# Designing a minibinder for Immunity protein 51

The target is Immunity protein 51 from Bacteroidota: MYKYYFRPGYQSGNLLIEVFDGAENETFVSDFVHALGEINPKMTDVLDLWMNDEVLLTYDSEIGPFTISKDIWGFAFITAENNQEGLGKINSVLEKSEFFEKVEVDFENYK

The starting binder is: QLNFPPFRIKIRRRGNEVQVRIYVDTRPAATVAWPKGASLEEKREAIEEAARQVLRRFGLELPEEAKEAVLRQ

Predicted complex (target, then binder):
């Protein structure tokens, strides 16, 4: 079970998805991509930021592009700066997945 | 695993250490550690060093309640 917030970035006009529990599991990326099967995500780039124990994965999909940033500490962030509508659809898909649990947050905490 | 927006704090125990990583929004801001059995003063010094790095890198003050929560770990 992966736990996530659908939330604003800090002092940002953009929403993002923060997976705050479970993202250190080596199955996280495959489980996330599998949950998004209906939008046919395709990985288009990988950037290994080994100095931060972090990897950036860029995807294209039927609802547009998005990026996964993950590390070995259990956080992952899904962002789509120029595809906020697509990010909203990703959240809707995750809400239906038995592997993902959305945890509600107060958007005022990010202003 | 502690939540004080915009600060996200992950804590893990690995070997004989307690390791703490602080994020501002989506970016790593500080990583500190202390050995298991560390004194209160040793933990406080590590936490204050983490707070200094967060302030230096992002211009933000780590809240007192966040420092206290980490100290209890």
């Amino acid at each position: 079970m992966y736990k996530y917030y659908f939330r604003p970035g800090y002092q940002s006009g953009n929403l993002l998805i923060e997976v705050f529990d479970g993202a250190e599991n080596e199955t996280f990326v495959s489980d996330f991509v599998h949950a998004l099967g209906e939008i046919n995500p395709k990985m288009t780039d990988v950037l290994d930021l080994w100095m931060n124990d972090e990897v950036l994965l860029t995807y294209d999909s039927e609802i547009g592009p998005f990026t996964i940033s993950k590390d070995i500490w259990g956080f992952a962030f899904i962002t789509a700066e120029n595809n906020q509508e697509g990010l909203g659809k990703i959240n809707s898909v995750l809400e239906k997945s038995e592997f993902f649990e959305k945890v509600e947050v107060d958007f005022e905490n990010y202003k | 695993q502690l939540n004080f927006p915009p600060f996200r704090i992950k804590i893990r125990r690995r070997g004989n250490e307690v390791q703490v990583r602080i994020y501002v929004d989506t970016r790593p801001a500080a990583t500190v550690a202390w050995p298991k059995g560390a004194s209160l003063e040793e933990k406080r010094e590590a936490i204050e060093e983490a707070a200094r790095q967060v302030l230096r890198r992002f211009g933000l003050e780590l809240p007192e309640e966040a420092k206290e929560a980490v100290l209890r770990q």

All structures and binding outcomes here are predictions from modelled complexes, not measurements.

## A binder loop and the strands facing target E54 and W73

Does L60->F in the binder weaken binding? No, predicted binding looks unaffected. Neither leucine nor phenylalanine makes steady contact with the target from this loop, so the ring apparently has little to add. The starting design remains the current lead.

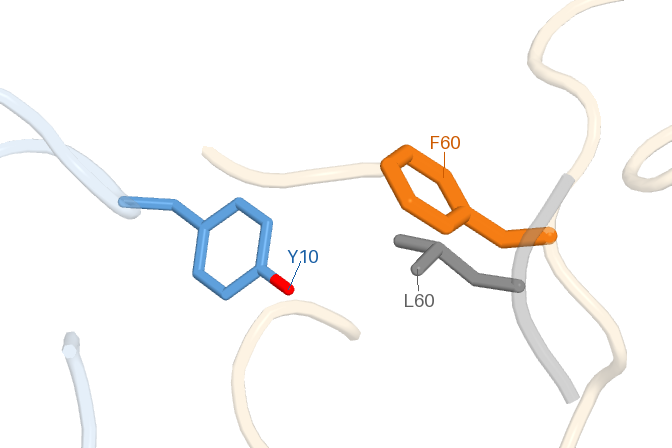
L60->F is shown near target Y10, with the old side chain in gray, the new one in orange and target residues in blue. Throughout, dashed lines are the polar contacts of just the one model drawn; the text goes by what most predictions agree on, which may be fewer bonds.

What is the predicted effect of R27->S on complex formation? Essentially none. Binder R27 forms a salt bridge with target E54, whereas serine has no lasting partner. Elsewhere, binder Q1 meets target F20 and binder K10 meets target G74. The bridge may be dispensable, or these contacts may offset its loss. The change is not kept.

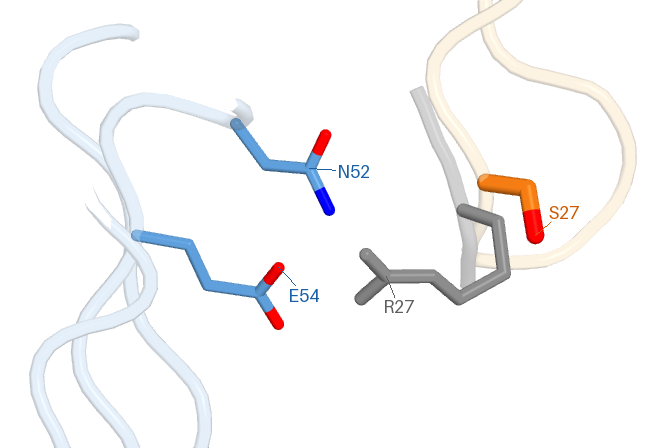
R27->S is shown with target N52 and E54.

How does R12->K alter the way the binder recognises the target? Modelled recognition is unchanged. Like arginine, lysine is long and positive and lies against target W73. It also hydrogen-bonds to the backbone of target I72, without evident benefit, and R12 stays.

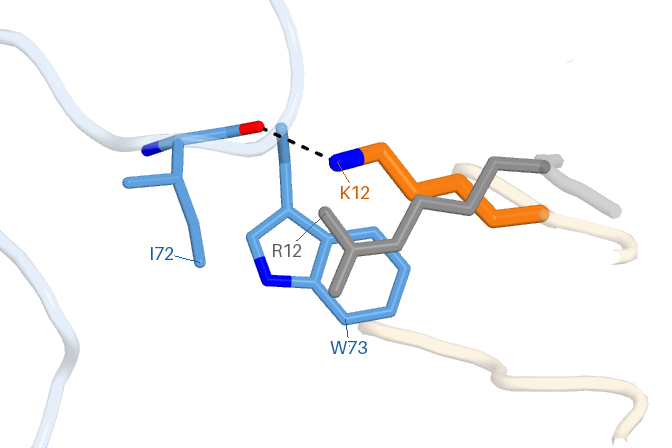
R12->K is shown with target I72 and W73.

What does R27->L do to the strength of the complex? Nothing notable is predicted. Leucine gives up the salt bridge to target E54 and finds no replacement. Binder Q1, K10 and R12 gain contact with target F20, G74 and I72 respectively, while binder Y23 stops resting against target D71. With serine and leucine both tolerated, position 27 seems not to need a charge. The current lead stands.

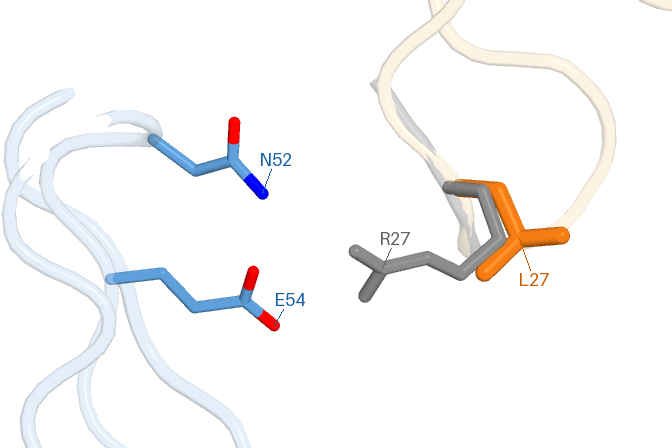
R27->L is shown with target N52 and E54.

Does V20->I weaken binding? No, computed binding is about the same. Binder V20 only grazes target W73, and the slightly larger isoleucine does no more, so valine is retained.

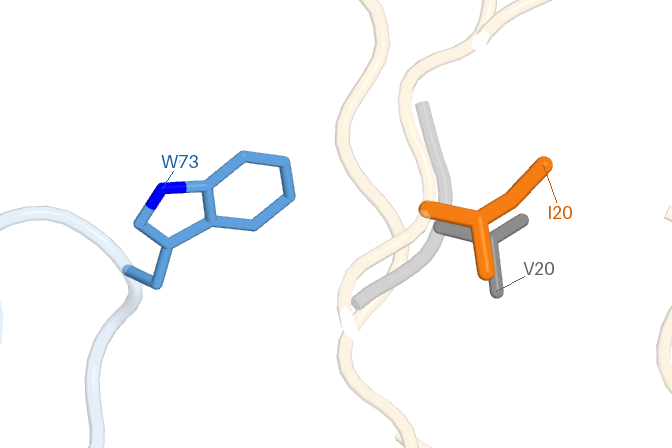
V20->I is shown with target W73.

How is V20->T expected to affect complex formation? It is predicted to leave it about the same, though the model cannot place this variant reliably. Threonine resembles valine in shape but carries a hydroxyl, and whether it keeps the faint touch on target W73 is unknown. The change is set aside.

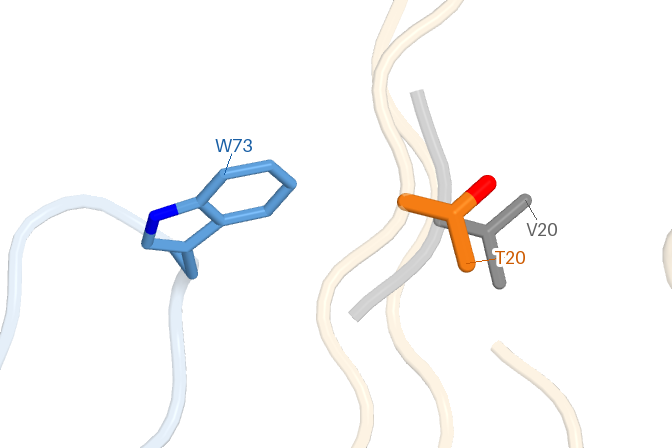
V20->T is shown with target W73.

How does Q19->S alter recognition of the target? In the model, it makes no real difference. Both glutamine and the shorter serine sit against target W73, which suggests that this strand position does not depend on a long side chain. Q19 stays.

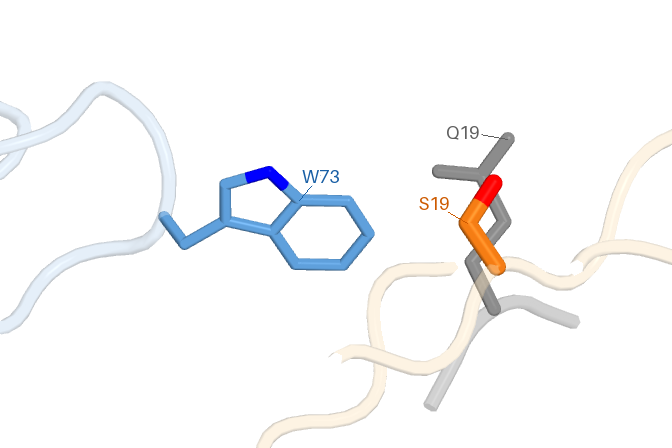
Q19->S is shown with target W73.

What does R12->Y do to the strength of the complex? It is predicted to weaken it. Binder R12 lies against target W73, but the tyrosine variant has no dependable pose from which to read contacts. Since lysine is tolerated, a flexible, positive chain may suit the tryptophan's electron-rich face better than a rigid, neutral ring. The change is dropped.

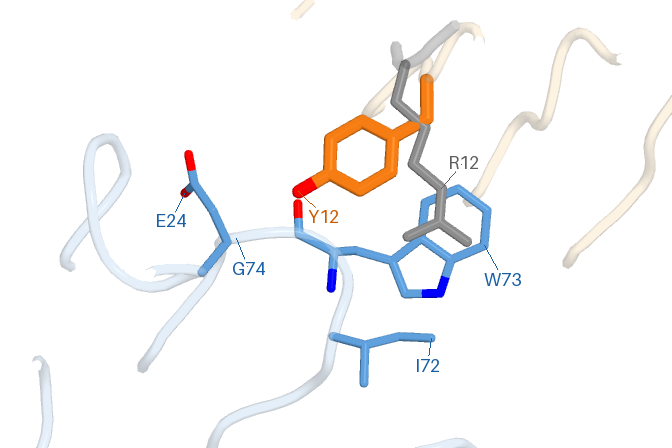
R12->Y is shown with target E24, I72, W73 and G74.

## The binder loops around target Y10

Does D25->K weaken binding? Yes, it is predicted to. Binder D25 forms a salt bridge with target R7, nestles against target G9 and Y10, and hydrogen-bonds to the Y10 backbone. The lysine variant's placement is uncertain, but a longer, positive side chain would plausibly be repelled by R7 and fit this spot poorly. D25 is retained.

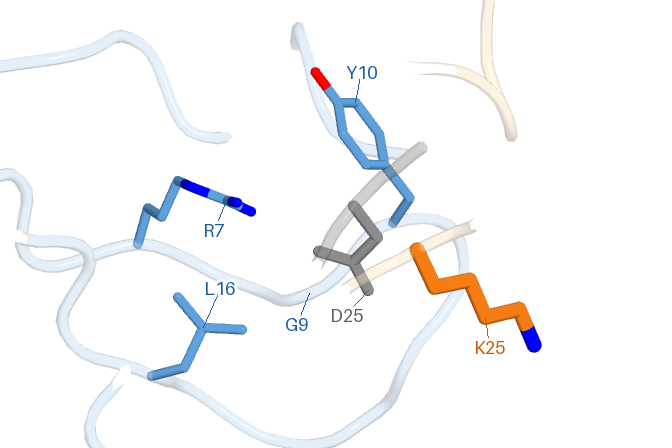
D25->K is shown with target R7, G9, Y10 and L16.

What is the predicted effect of P5->F on complex formation? Complex formation is favoured. Binder P5 touches target N109 and Y110, while phenylalanine keeps Y110 and trades N109 for target Y10. A broad aromatic side chain probably buries more surface against these tyrosines than proline can. Binder K10 also gains a hydrogen bond to the backbone of target F20. This design becomes the current lead.

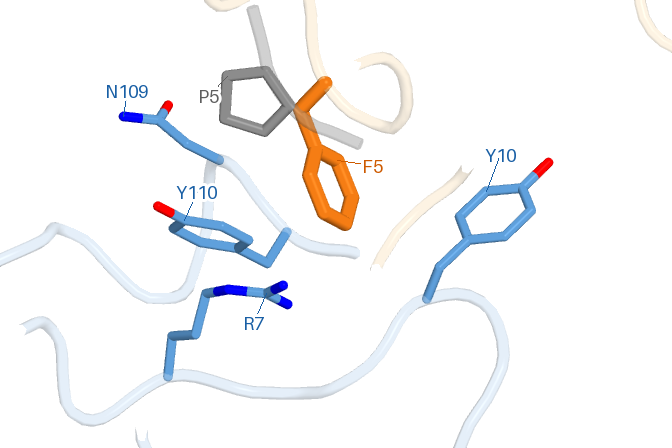
P5->F is shown with target R7, Y10, N109 and Y110.

How does P6->G alter the way the binder recognises the target? Predicted recognition worsens sharply. Binder P6 rests on target Y10, and the glycine variant cannot be positioned with confidence. Glycine removes both the contacting ring and proline's restraint on the backbone, so the loop may lose its shape along with its contact. The current lead keeps P6.

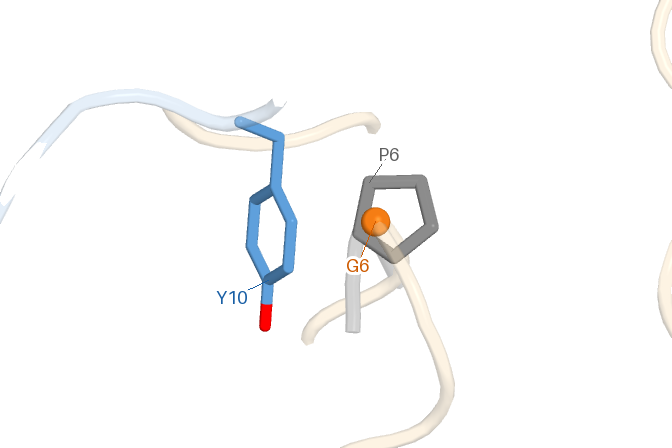
P6->G is shown with target Y10.

## The acidic and aromatic patch around target D71

What does Y23->R do to the strength of the complex? It strengthens it greatly in the model. Binder Y23 hydrogen-bonds to target D71 and leans on D71 and F75. Arginine instead forms salt bridges with target E54 and D71 while lying against target F75 and F77. Its charged tip and long stem seem well matched to acids flanked by aromatic rings.

Other contacts shift too. Binder Q1 and N3 gain hydrogen bonds to target E18 and Y5 respectively, and binder R21 reaches target F75. Binder T26 loses touch with target L16, as does binder P28 with target E54. The current lead now carries P5->F/Y23->R.

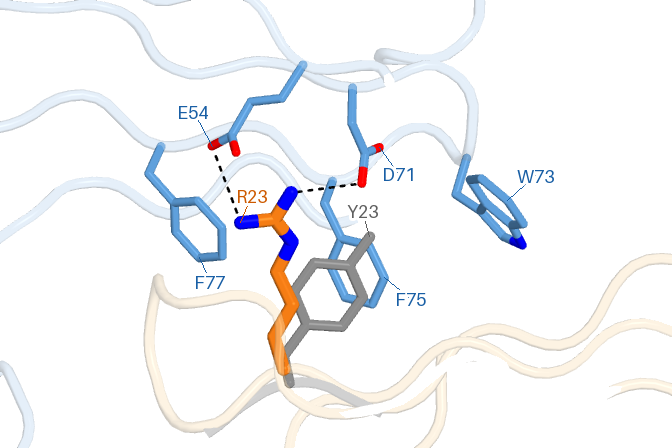
Y23->R is shown with target E54, D71, W73, F75 and F77.

## The binder's N terminus, position 19 and the loop at 25 and 26

Does Q1->M weaken binding? Yes, according to the prediction. Binder Q1 hydrogen-bonds to target E18 and touches target F20. Methionine keeps the F20 contact, but its side chain cannot donate a hydrogen bond. The E18 bond disappears, along with the one between binder N3 and target Y5, suggesting that nonpolar contact alone is not enough here. Q1 stays.

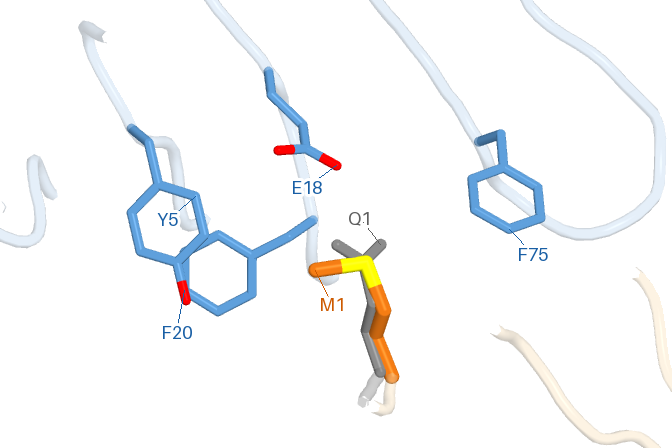
Q1->M is shown with target Y5, E18, F20 and F75.

How is Q19->R expected to affect complex formation? Hardly at all. In the current lead, binder Q19 only brushes target W73, and arginine makes fuller contact with the ring. Together with the serine trial, this suggests that position 19 contributes little whatever its length or charge. The change is not carried forward.

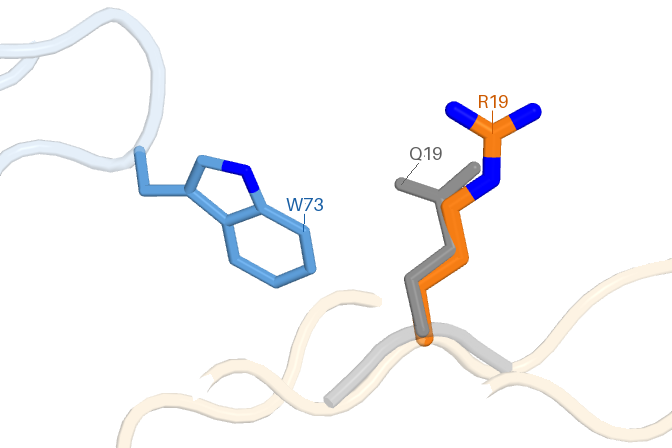
Q19->R is shown with target W73.

How does D25->E alter recognition of the target? Modelled recognition becomes much worse. Glutamate keeps aspartate's salt bridge to target R7, its contacts with target G9 and Y10, and its bond to the Y10 backbone, and it also reaches target L16. Farther away, however, binder R12 loses a hydrogen bond to the backbone of target I72, binder R23 leaves target F77, and binder T31 leaves target W73. The extra methylene may preserve the local contacts only by pushing the rest of the binder out of position. D25 remains.

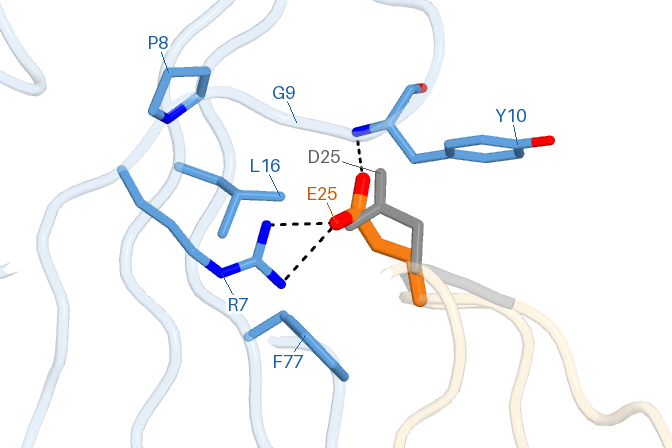
D25->E is shown with target R7, P8, G9, Y10, L16 and F77.

What does T26->I do to the strength of the complex? It is predicted to weaken it substantially. Threonine and isoleucine both sit against target F77, so the contacts do not explain the drop. The loop may need threonine's smaller size or its hydroxyl. The current lead is unchanged.

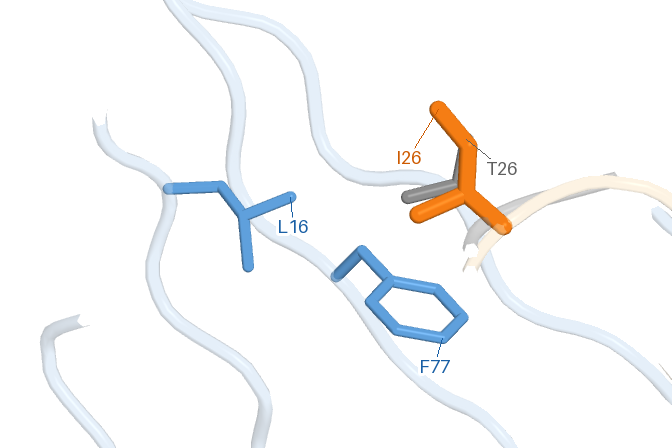
T26->I is shown with target L16 and F77.

Does D25->S weaken binding? Yes, computed binding falls. Serine still touches target Y10, but offers target R7 a hydrogen bond in place of a salt bridge. The contact with target G9 and the bond to the Y10 backbone are gone. Taken with lysine and glutamate, this suggests that position 25 needs both a negative charge and a short reach. Aspartate stays.

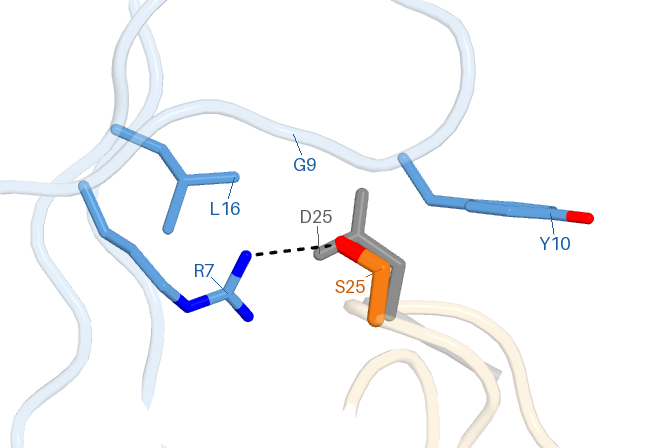
D25->S is shown with target R7, G9, Y10 and L16.

What is the predicted effect of Q1->H on complex formation? Complex formation is strongly disfavoured. Histidine keeps glutamine's contact with target F20 but loses the hydrogen bond to target E18, and binder N3 again lets go of target Y5. Although histidine can donate hydrogen bonds, its ring may lack the amide's reach or orientation. The contacts do not show why it fares worse than methionine. The change is discarded.

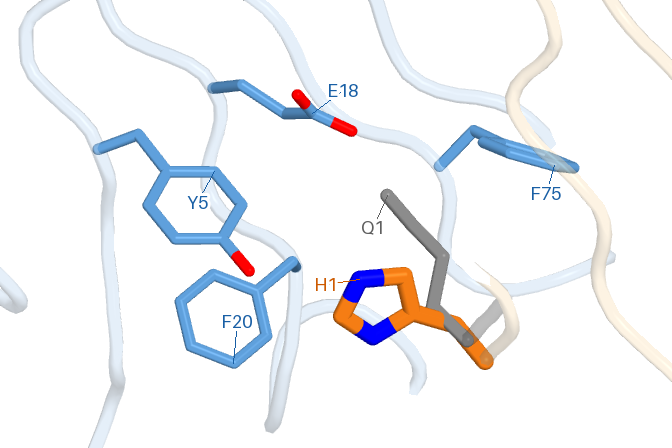
Q1->H is shown with target Y5, E18, F20 and F75.

## What this target wants from a binder

The best design overall carries P5->F/Y23->R. It is predicted to bind far better than the starting design, and its interface is modelled with confidence.

Its sequence is: QLNFFPFRIKIRRRGNEVQVRIRVDTRPAATVAWPKGASLEEKREAIEEAARQVLRRFGLELPEEAKEAVLRQ

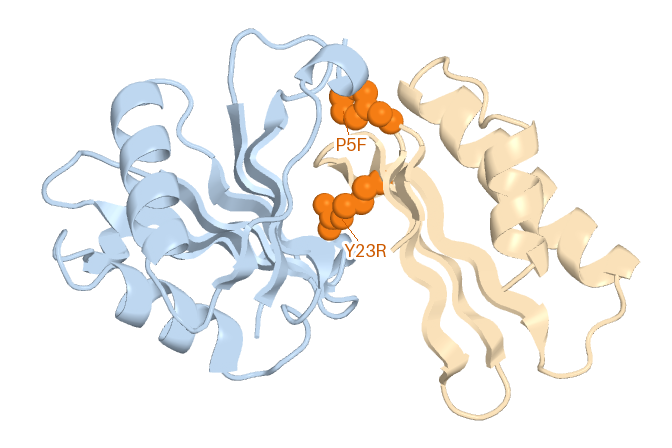
The whole final complex is shown with the target in pale blue, the binder in pale orange and the side chains changed by P5->F/Y23->R as orange spheres.

The predictions favour arginine at binder position 23, where it pairs with target E54 and D71 and lies against F75 and F77. Around target Y10, they favour an aromatic phenylalanine at binder position 5, proline at 6, and a short, acidic aspartate at 25 facing target R7. They also favour glutamine at position 1 for bonding to target E18, threonine at 26 beside target F77, and a flexible, positive arginine or lysine at 12 against target W73.

Binder R8 pairs with target E18, binder R21 pairs with target D53 and D71, and binder K10 lies along target W73, G74 and F75. These appear to support the interface, but no trial changes them. Binder positions 19, 20, 27 and 60 tolerate the changes tried without a predicted gain, though the result for threonine at 20 is uncertain.

The predictions argue against lengthening, neutralising or reversing the charge of binder D25, and against glycine at 6, tyrosine at 12, isoleucine at 26, and methionine or histidine at 1. They favour side chains that match the target in both chemistry and reach, since an added local contact can come with losses across the rest of the interface.